# Reading the interface between a minibinder and CcdB

The starting design was a helical minibinder of 85 residues that laid its second and third helices against the target, the toxin CcdB from Sphingomonas. All structures and effects on binding described here were computed, not measured.

Target sequence: MAQFDAVKVTGGVIALDCQSDFLADLDTRFVVPLRATKQVDLPRLTPTFDVDGERLTMITPLARSINKRDILGIVVSLSEHEYDIKAALDLLITGF

Starting binder: SLKGMTRKEAVGVVKALLDETEEKLKGLSKKIRKGFKKLFNDLKDNFKRILKNGDVSDEETMFVLEVIYAALRIQLAQVERALAN

Backbone model:
Amino acid sequence: MAQFDAVKVTGGVIALDCQSDFLADLDTRFVVPLRATKQVDLPRLTPTFDVDGERLTMITPLARSINKRDILGIVVSLSEHEYDIKAALDLLITGF
Amino acid sequence: SLKGMTRKEAVGVVKALLDETEEKLKGLSKKIRKGFKKLFNDLKDNFKRILKNGDVSDEETMFVLEVIYAALRIQLAQVERALAN
């Protein structure tokens, strides 16, 4: 698992793995839900990416910690979107 | 969390939080307030839009309200921190 992998989680959920590679030894990972919703439109806070042929929106306000054991596998890397992901997380943390 | 609320209750809670955040923003300097207003206006617009969209299920509406609620709680805390400084 690497930072900015889109991962499949228990319960049929897709999430963006934002855990720093320097903290990979922790039992938990910091993740953000990726959802196929078209009803959340917060341009910088909730960017949308192609994930395995589907448009998924990063639901940044619902970022959370999950146990590593709940990660079932890697779908695709979203590391090419690092700038947009970091901008969304920065906006969440700072408010502007 | 909006868990366990009816749609009407959730709308009321989110609207109250929008109103509180908007009022607190007035206490910030013009420069700092302008920075927060960008995201705030987007949140307010999403709130208005989801309430007017008759084709959206109650389940999807509640999900969107939960997202807006979470973002507003975080933003209000940030605004309150800025007001304290």

On binder helix 2, F36 rested against target G95 and F96 at the C-terminus, L39 against target L45 and L91, and L43 against target L42. On helix 3, F63, V67, A70 and A71 covered a largely nonpolar patch around target I59, P61 and L62. Binder N46, R49, N53 and E60 made hydrogen bonds to the target loop spanning T37 to L45, while binder Q78 bonded to the backbone near the target's C-terminus.

Each trial introduced one or two mutations into the incumbent, the best binder up to that point.

## Helix 2 and the target loop

In trial 1, the binder carrying G35L was predicted to bind about as well as the incumbent. The helix 2 glycine had only grazed target G95 and F96. Leucine supplied a side chain that lay against target F96, but binder Q78 lost its hydrogen bonds to the backbone of target L92 and G95. Gain and loss may have cancelled, and the starting design stayed in place.

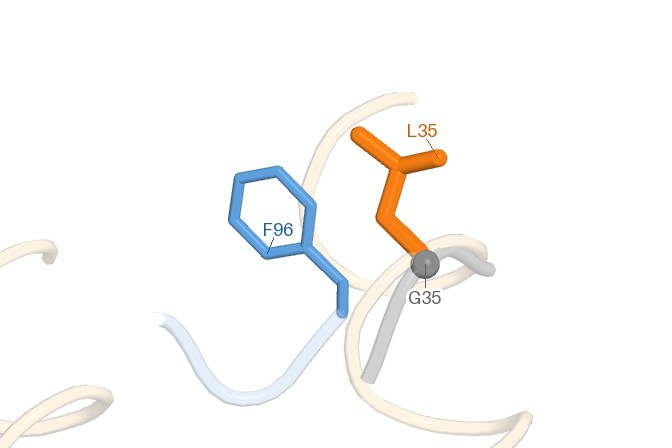
G35L beside target F96, with the old side chain in gray, the new one in orange and the target in blue. In every panel, a dashed line is a polar contact in that particular model; the text follows the consensus of the predictions, so the two can differ.

In trial 2, predicted affinity after N46Y and I50T came out far lower. Binder N46 had bonded to the backbone of target D41, and tyrosine extended that bonding to target Q39 and V40. However, threonine gave up the isoleucine's contact with target Q39, binder R49 and E60 lost hydrogen bonds to the loop, and binder L39 left target L45. The new bonds apparently did not repay these losses, though neither mutation could be blamed alone.

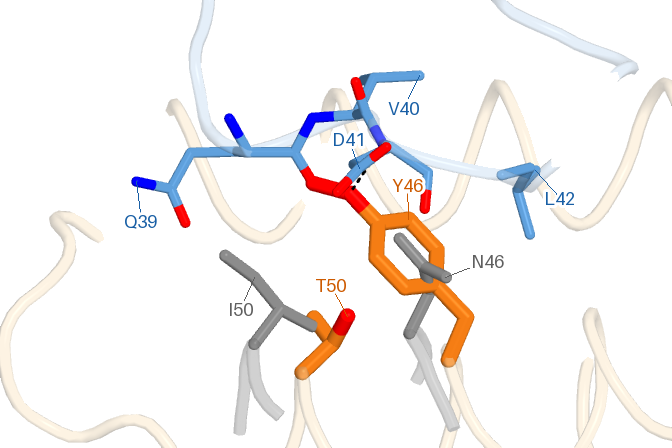
N46Y and I50T with target Q39, V40, D41 and L42.

For the L43E variant in trial 3, binding was expected to be far weaker than the incumbent's. Binder L43 had made a leucine-to-leucine contact with target L42, and the variant could not be placed reliably on the target. A likely reason was the cost of stripping water from a charged group to fit it against a nonpolar surface.

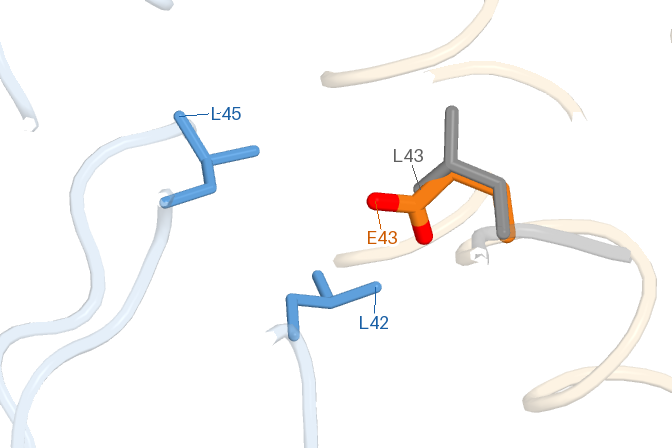
L43E laid onto the earlier design's pose, near target L42 and L45.

After G35L and N46S in trial 4, the target was predicted to be bound better than by the incumbent. Binder L35 again met target F96. Serine gave up the asparagine's bond to target D41 and only brushed target L42. Meanwhile, binder R49 moved its backbone hydrogen bond from target Q39 to D41, binder D42 reached target P43, and binder L39 reached target G95. Since G35L alone had been neutral, N46S probably made the difference, perhaps by leaving its neighbours room to settle against the loop. Both mutations were carried forward.

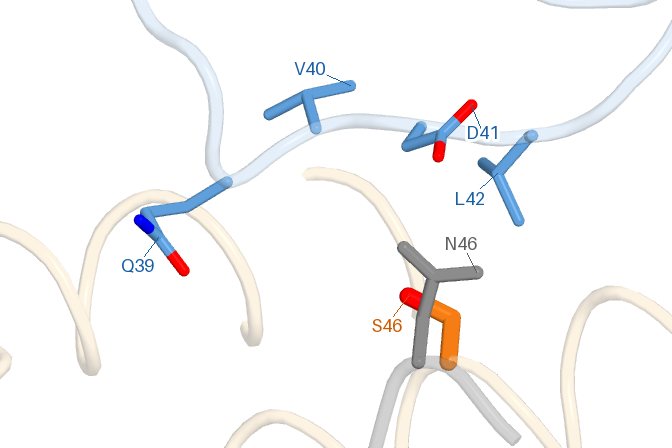
N46S with target Q39, V40, D41 and L42.

## The target's C-terminus and the nonpolar patch

Trial 5 paired F36Y with I74V, and predicted binding moved in neither direction. Tyrosine lay against target G95 and F96 as phenylalanine had, and valine preserved the isoleucine's contact with target L92. Keeping an aromatic ring at one site and a branched nonpolar group at the other seemed sufficient, but offered no advance, so neither was adopted.

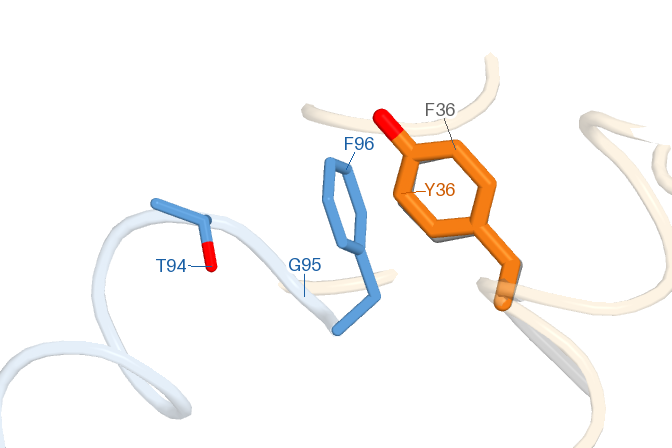
F36Y with target T94, G95 and F96.

In trial 6, the binder carrying F36E and F63W was predicted to fall far short of the incumbent. Binder F36 had covered target G95 and F96, and binder F63 had touched target R35, V40, I59 and L62. No dependable arrangement emerged for the variant. Charge at the first site, extra bulk at the second, or both could have been responsible.

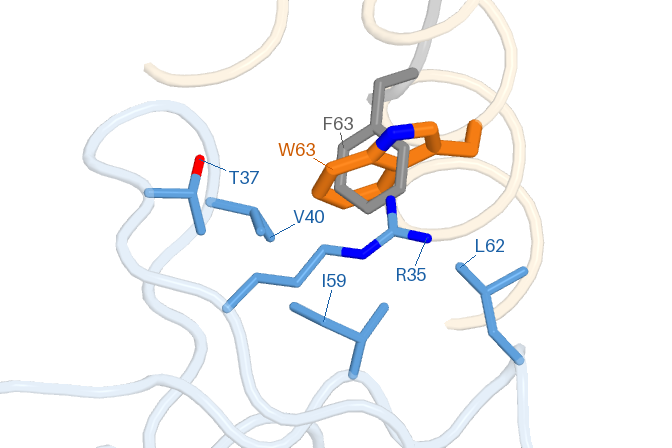
F63W among target R35, T37, V40, I59 and L62.

Computed affinity following L35F and F36S, in trial 7, was far lower. The new ring at binder position 35 touched target F96 as leucine had, but serine at position 36 lost target G95 and scarcely reached target F96. This suggested that a ring one position along the helix could not replace the original, although the two mutations were not separated.

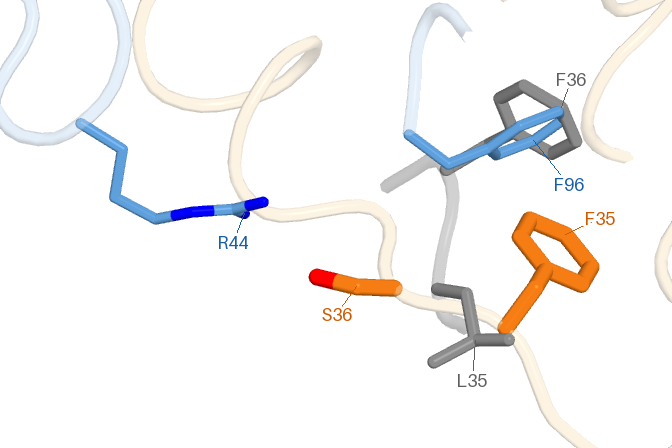
L35F and F36S near target R44 and F96, with the old binder laid onto the new pose.

For the I74S variant in trial 8, binding was expected to be stronger than the incumbent's. Isoleucine had leaned on target L92, whereas serine formed a hydrogen bond to that residue's backbone. Binder Q75 also gained a bond to the backbone of target G95. Even a nonpolar residue offers polar backbone groups, and pairing with them here plausibly outweighed the lost packing. I74S joined the incumbent.

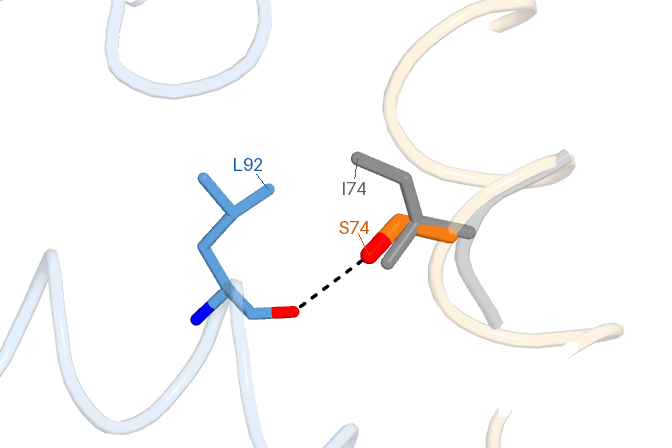
I74S beside target L92.

## Along helix 3 and across to the loop

Trial 9 introduced A71E, and predicted binding went sharply downward. The small alanine had sat against target P61. Glutamate met target L45 instead, and the binder shifted, losing the contact of its F36 with target G95, the bond from its S74 to target L92, and the packing of its Q78 against target I93. A long, charged side chain probably could not fit where the helix approached so closely.

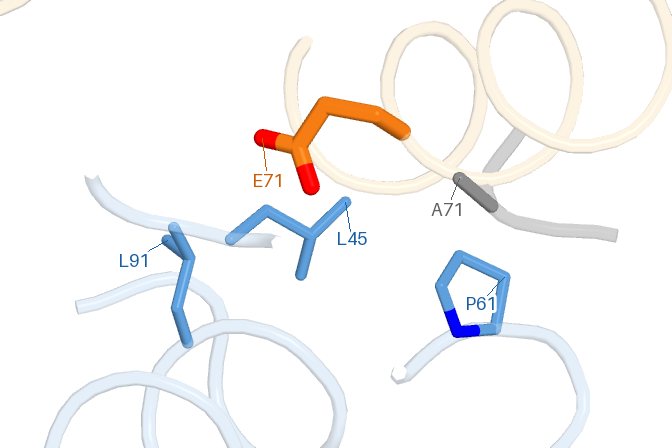
A71E with target L45, P61 and L91.

In trial 10, the binder carrying L35M and E60L was predicted to underperform the incumbent by a wide margin. Binder L35 had touched target F96, while binder E60 had bonded to target T37 and lain against target Q39. The variant's placement was too uncertain for its contacts to be read. Leucine's inability to make the glutamate's hydrogen bond was a plausible cause, but methionine may also have contributed.

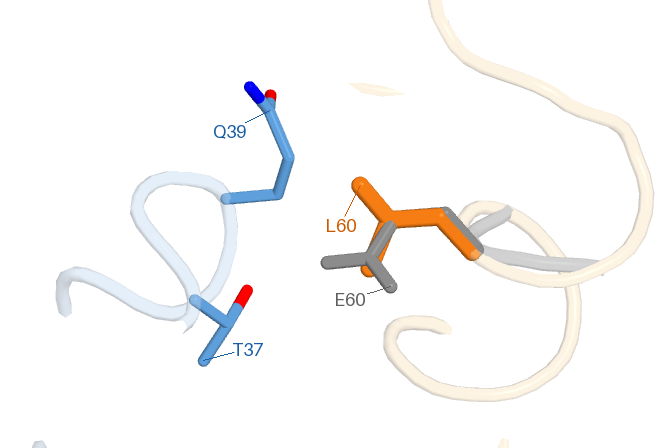
E60L laid onto the earlier design's pose, beside target T37 and Q39.

Modelled affinity following Q75Y, in trial 11, was essentially unchanged. Glutamine's hydrogen bond to the backbone of target G95 gave way to tyrosine packing against the same residue. Glycine leaves its backbone accessible to either kind of contact, and the exchange appeared roughly even. The incumbent kept Q75.

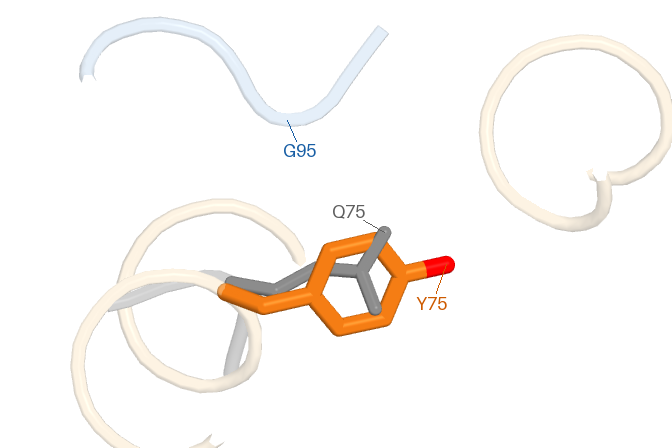
Q75Y beside target G95.

After D42T on helix 2, in trial 12, the target was predicted to be bound less well. Aspartate had touched target P43, and threonine touched both target L42 and P43, so the contacts did not explain the decline. One possibility was that the negative charge had eased repulsion between binder K38 and target R44.

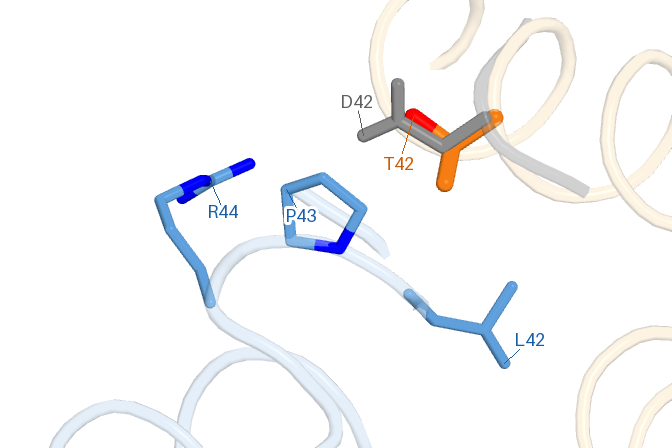
D42T with target L42, P43 and R44.

Trial 13 made the mutation F63I, and predicted binding dropped steeply. The phenylalanine ring had spanned target R35, V40, I59 and L62, while isoleucine only skimmed the first two. Binder Q78 also lost its packing against target I93. Being nonpolar was apparently insufficient here without the ring's reach and shape.

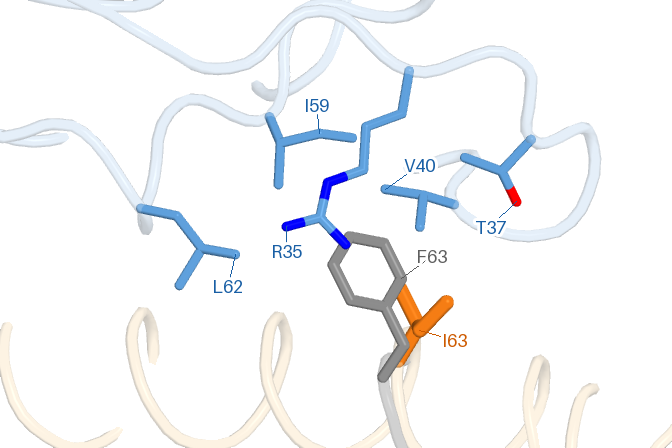
F63I among target R35, T37, V40, I59 and L62.

In trial 14, the binder carrying A71L and S74E was predicted to bind far worse than the incumbent. The mutations replaced the alanine against target P61 and the serine bonded to target L92, and no trustworthy binding geometry resulted. Crowding at binder position 71 would have been consistent with trial 9, but a negative charge near the target's backbone carbonyls could also have been costly.

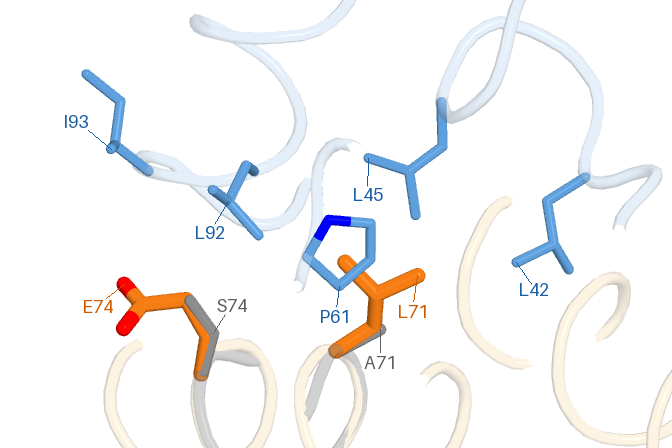
A71L and S74E laid onto the earlier design's pose, with target L42, L45, P61, L92 and I93.

## Where both helices meet the C-terminus

Predicted affinity following Q78N, in trial 15, turned out higher. In the incumbent, glutamine had bonded to the backbone of target I93 and rested against target I93 and T94. Asparagine, one methylene shorter, bonded to the backbone of target L92 and lay against target T94 and G95. Binder Q75 gained packing against target G95 as binder L39 lost it. The shorter amide may have fitted the end of the target's helix more closely, and Q78N was carried forward.

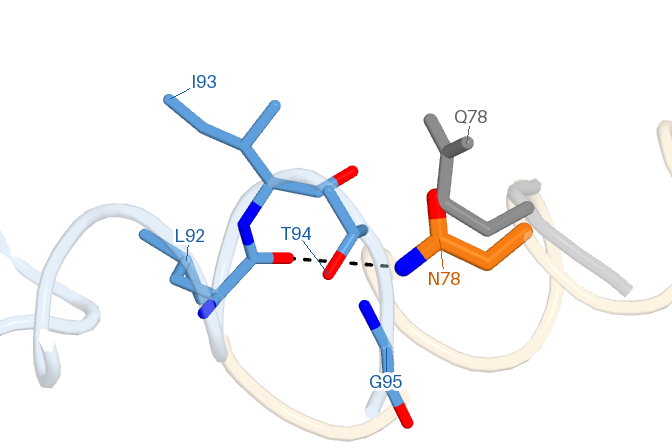
Q78N with target L92, I93, T94 and G95.

For the variant with L35Y and A71V in trial 16, binding was expected to be far weaker than the incumbent's. The old side chains had touched target F96 and P61 respectively, and the new ones could not be located with confidence. Every larger residue tried at binder position 71 had now accompanied a large decline, suggesting limited room, though the tyrosine's share remained unknown.

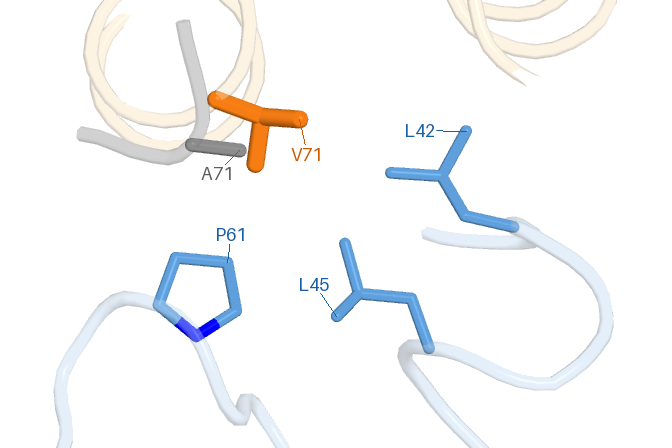
A71V with target L42, L45 and P61.

After F36I in trial 17, the target was predicted to be held less well than by the incumbent. Isoleucine made only glancing contact with target G95 and F96, which the ring had covered, and binder N78 lost its packing against target G95. This single mutation supported the idea that the site preferred a broad aromatic face.

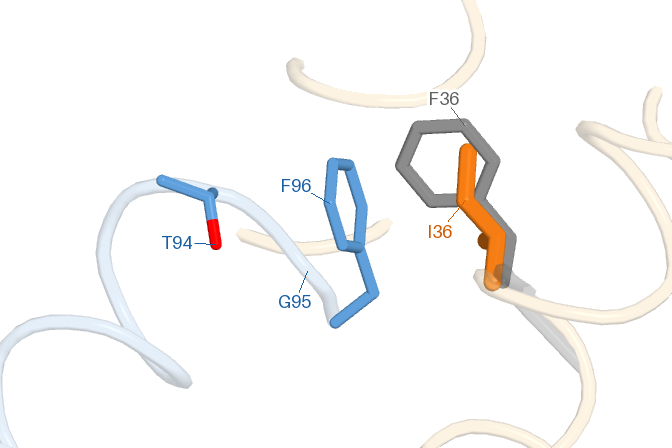
F36I with target T94, G95 and F96.

Trial 18 introduced F36A, and predicted binding moved far downward. Alanine likewise hardly reached target G95 and F96. Binder Q75 lost both its bond and its packing with target G95, although binder L39 regained contact there, and binder N78 switched its backbone bond from target L92 to I93. The larger decline than with isoleucine suggested that nonpolar bulk had partly substituted for the ring.

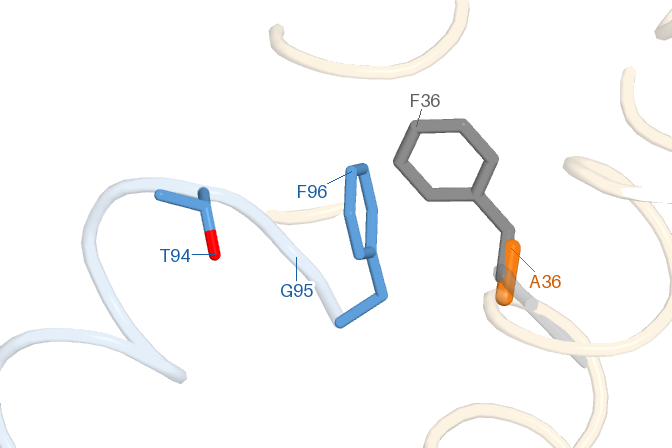
F36A with target T94, G95 and F96.

## The interface as a whole

The best design was the one from trial 15, carrying G35L, N46S, I74S and Q78N. It was predicted to bind far better than the starting design, and its interface was modelled with confidence.

Final binder: SLKGMTRKEAVGVVKALLDETEEKLKGLSKKIRKLFKKLFNDLKDSFKRILKNGDVSDEETMFVLEVIYAALRSQLANVERALAN

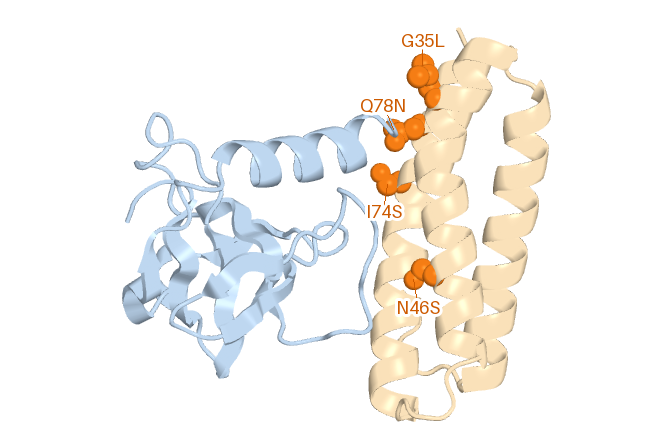
The final complex, with the target in pale blue, the binder in pale orange and the side chains that differ from the start as orange spheres.

The predictions favored two aromatic anchors on the binder: phenylalanine, or possibly tyrosine, at position 36 against target G95 and F96, and phenylalanine at 63 against target R35, V40, I59 and L62. They also favored leucine at binder position 43 beside target L42, and a small alanine at 71 against target P61.

Around these anchors, the predictions preferred short polar side chains. Binder S74 and N78 bonded to the backbone of target L92, while binder S46 and D42 suited the target loop. Binder E60 appeared worth keeping for its bond to target T37, although it was never changed alone. Binder position 75 accepted either glutamine or tyrosine, and position 35 either glycine or leucine.

The changes to avoid in the binder, by these predictions, were removing either aromatic ring, placing a negative charge at 43 or 71, and probably enlarging 71 at all.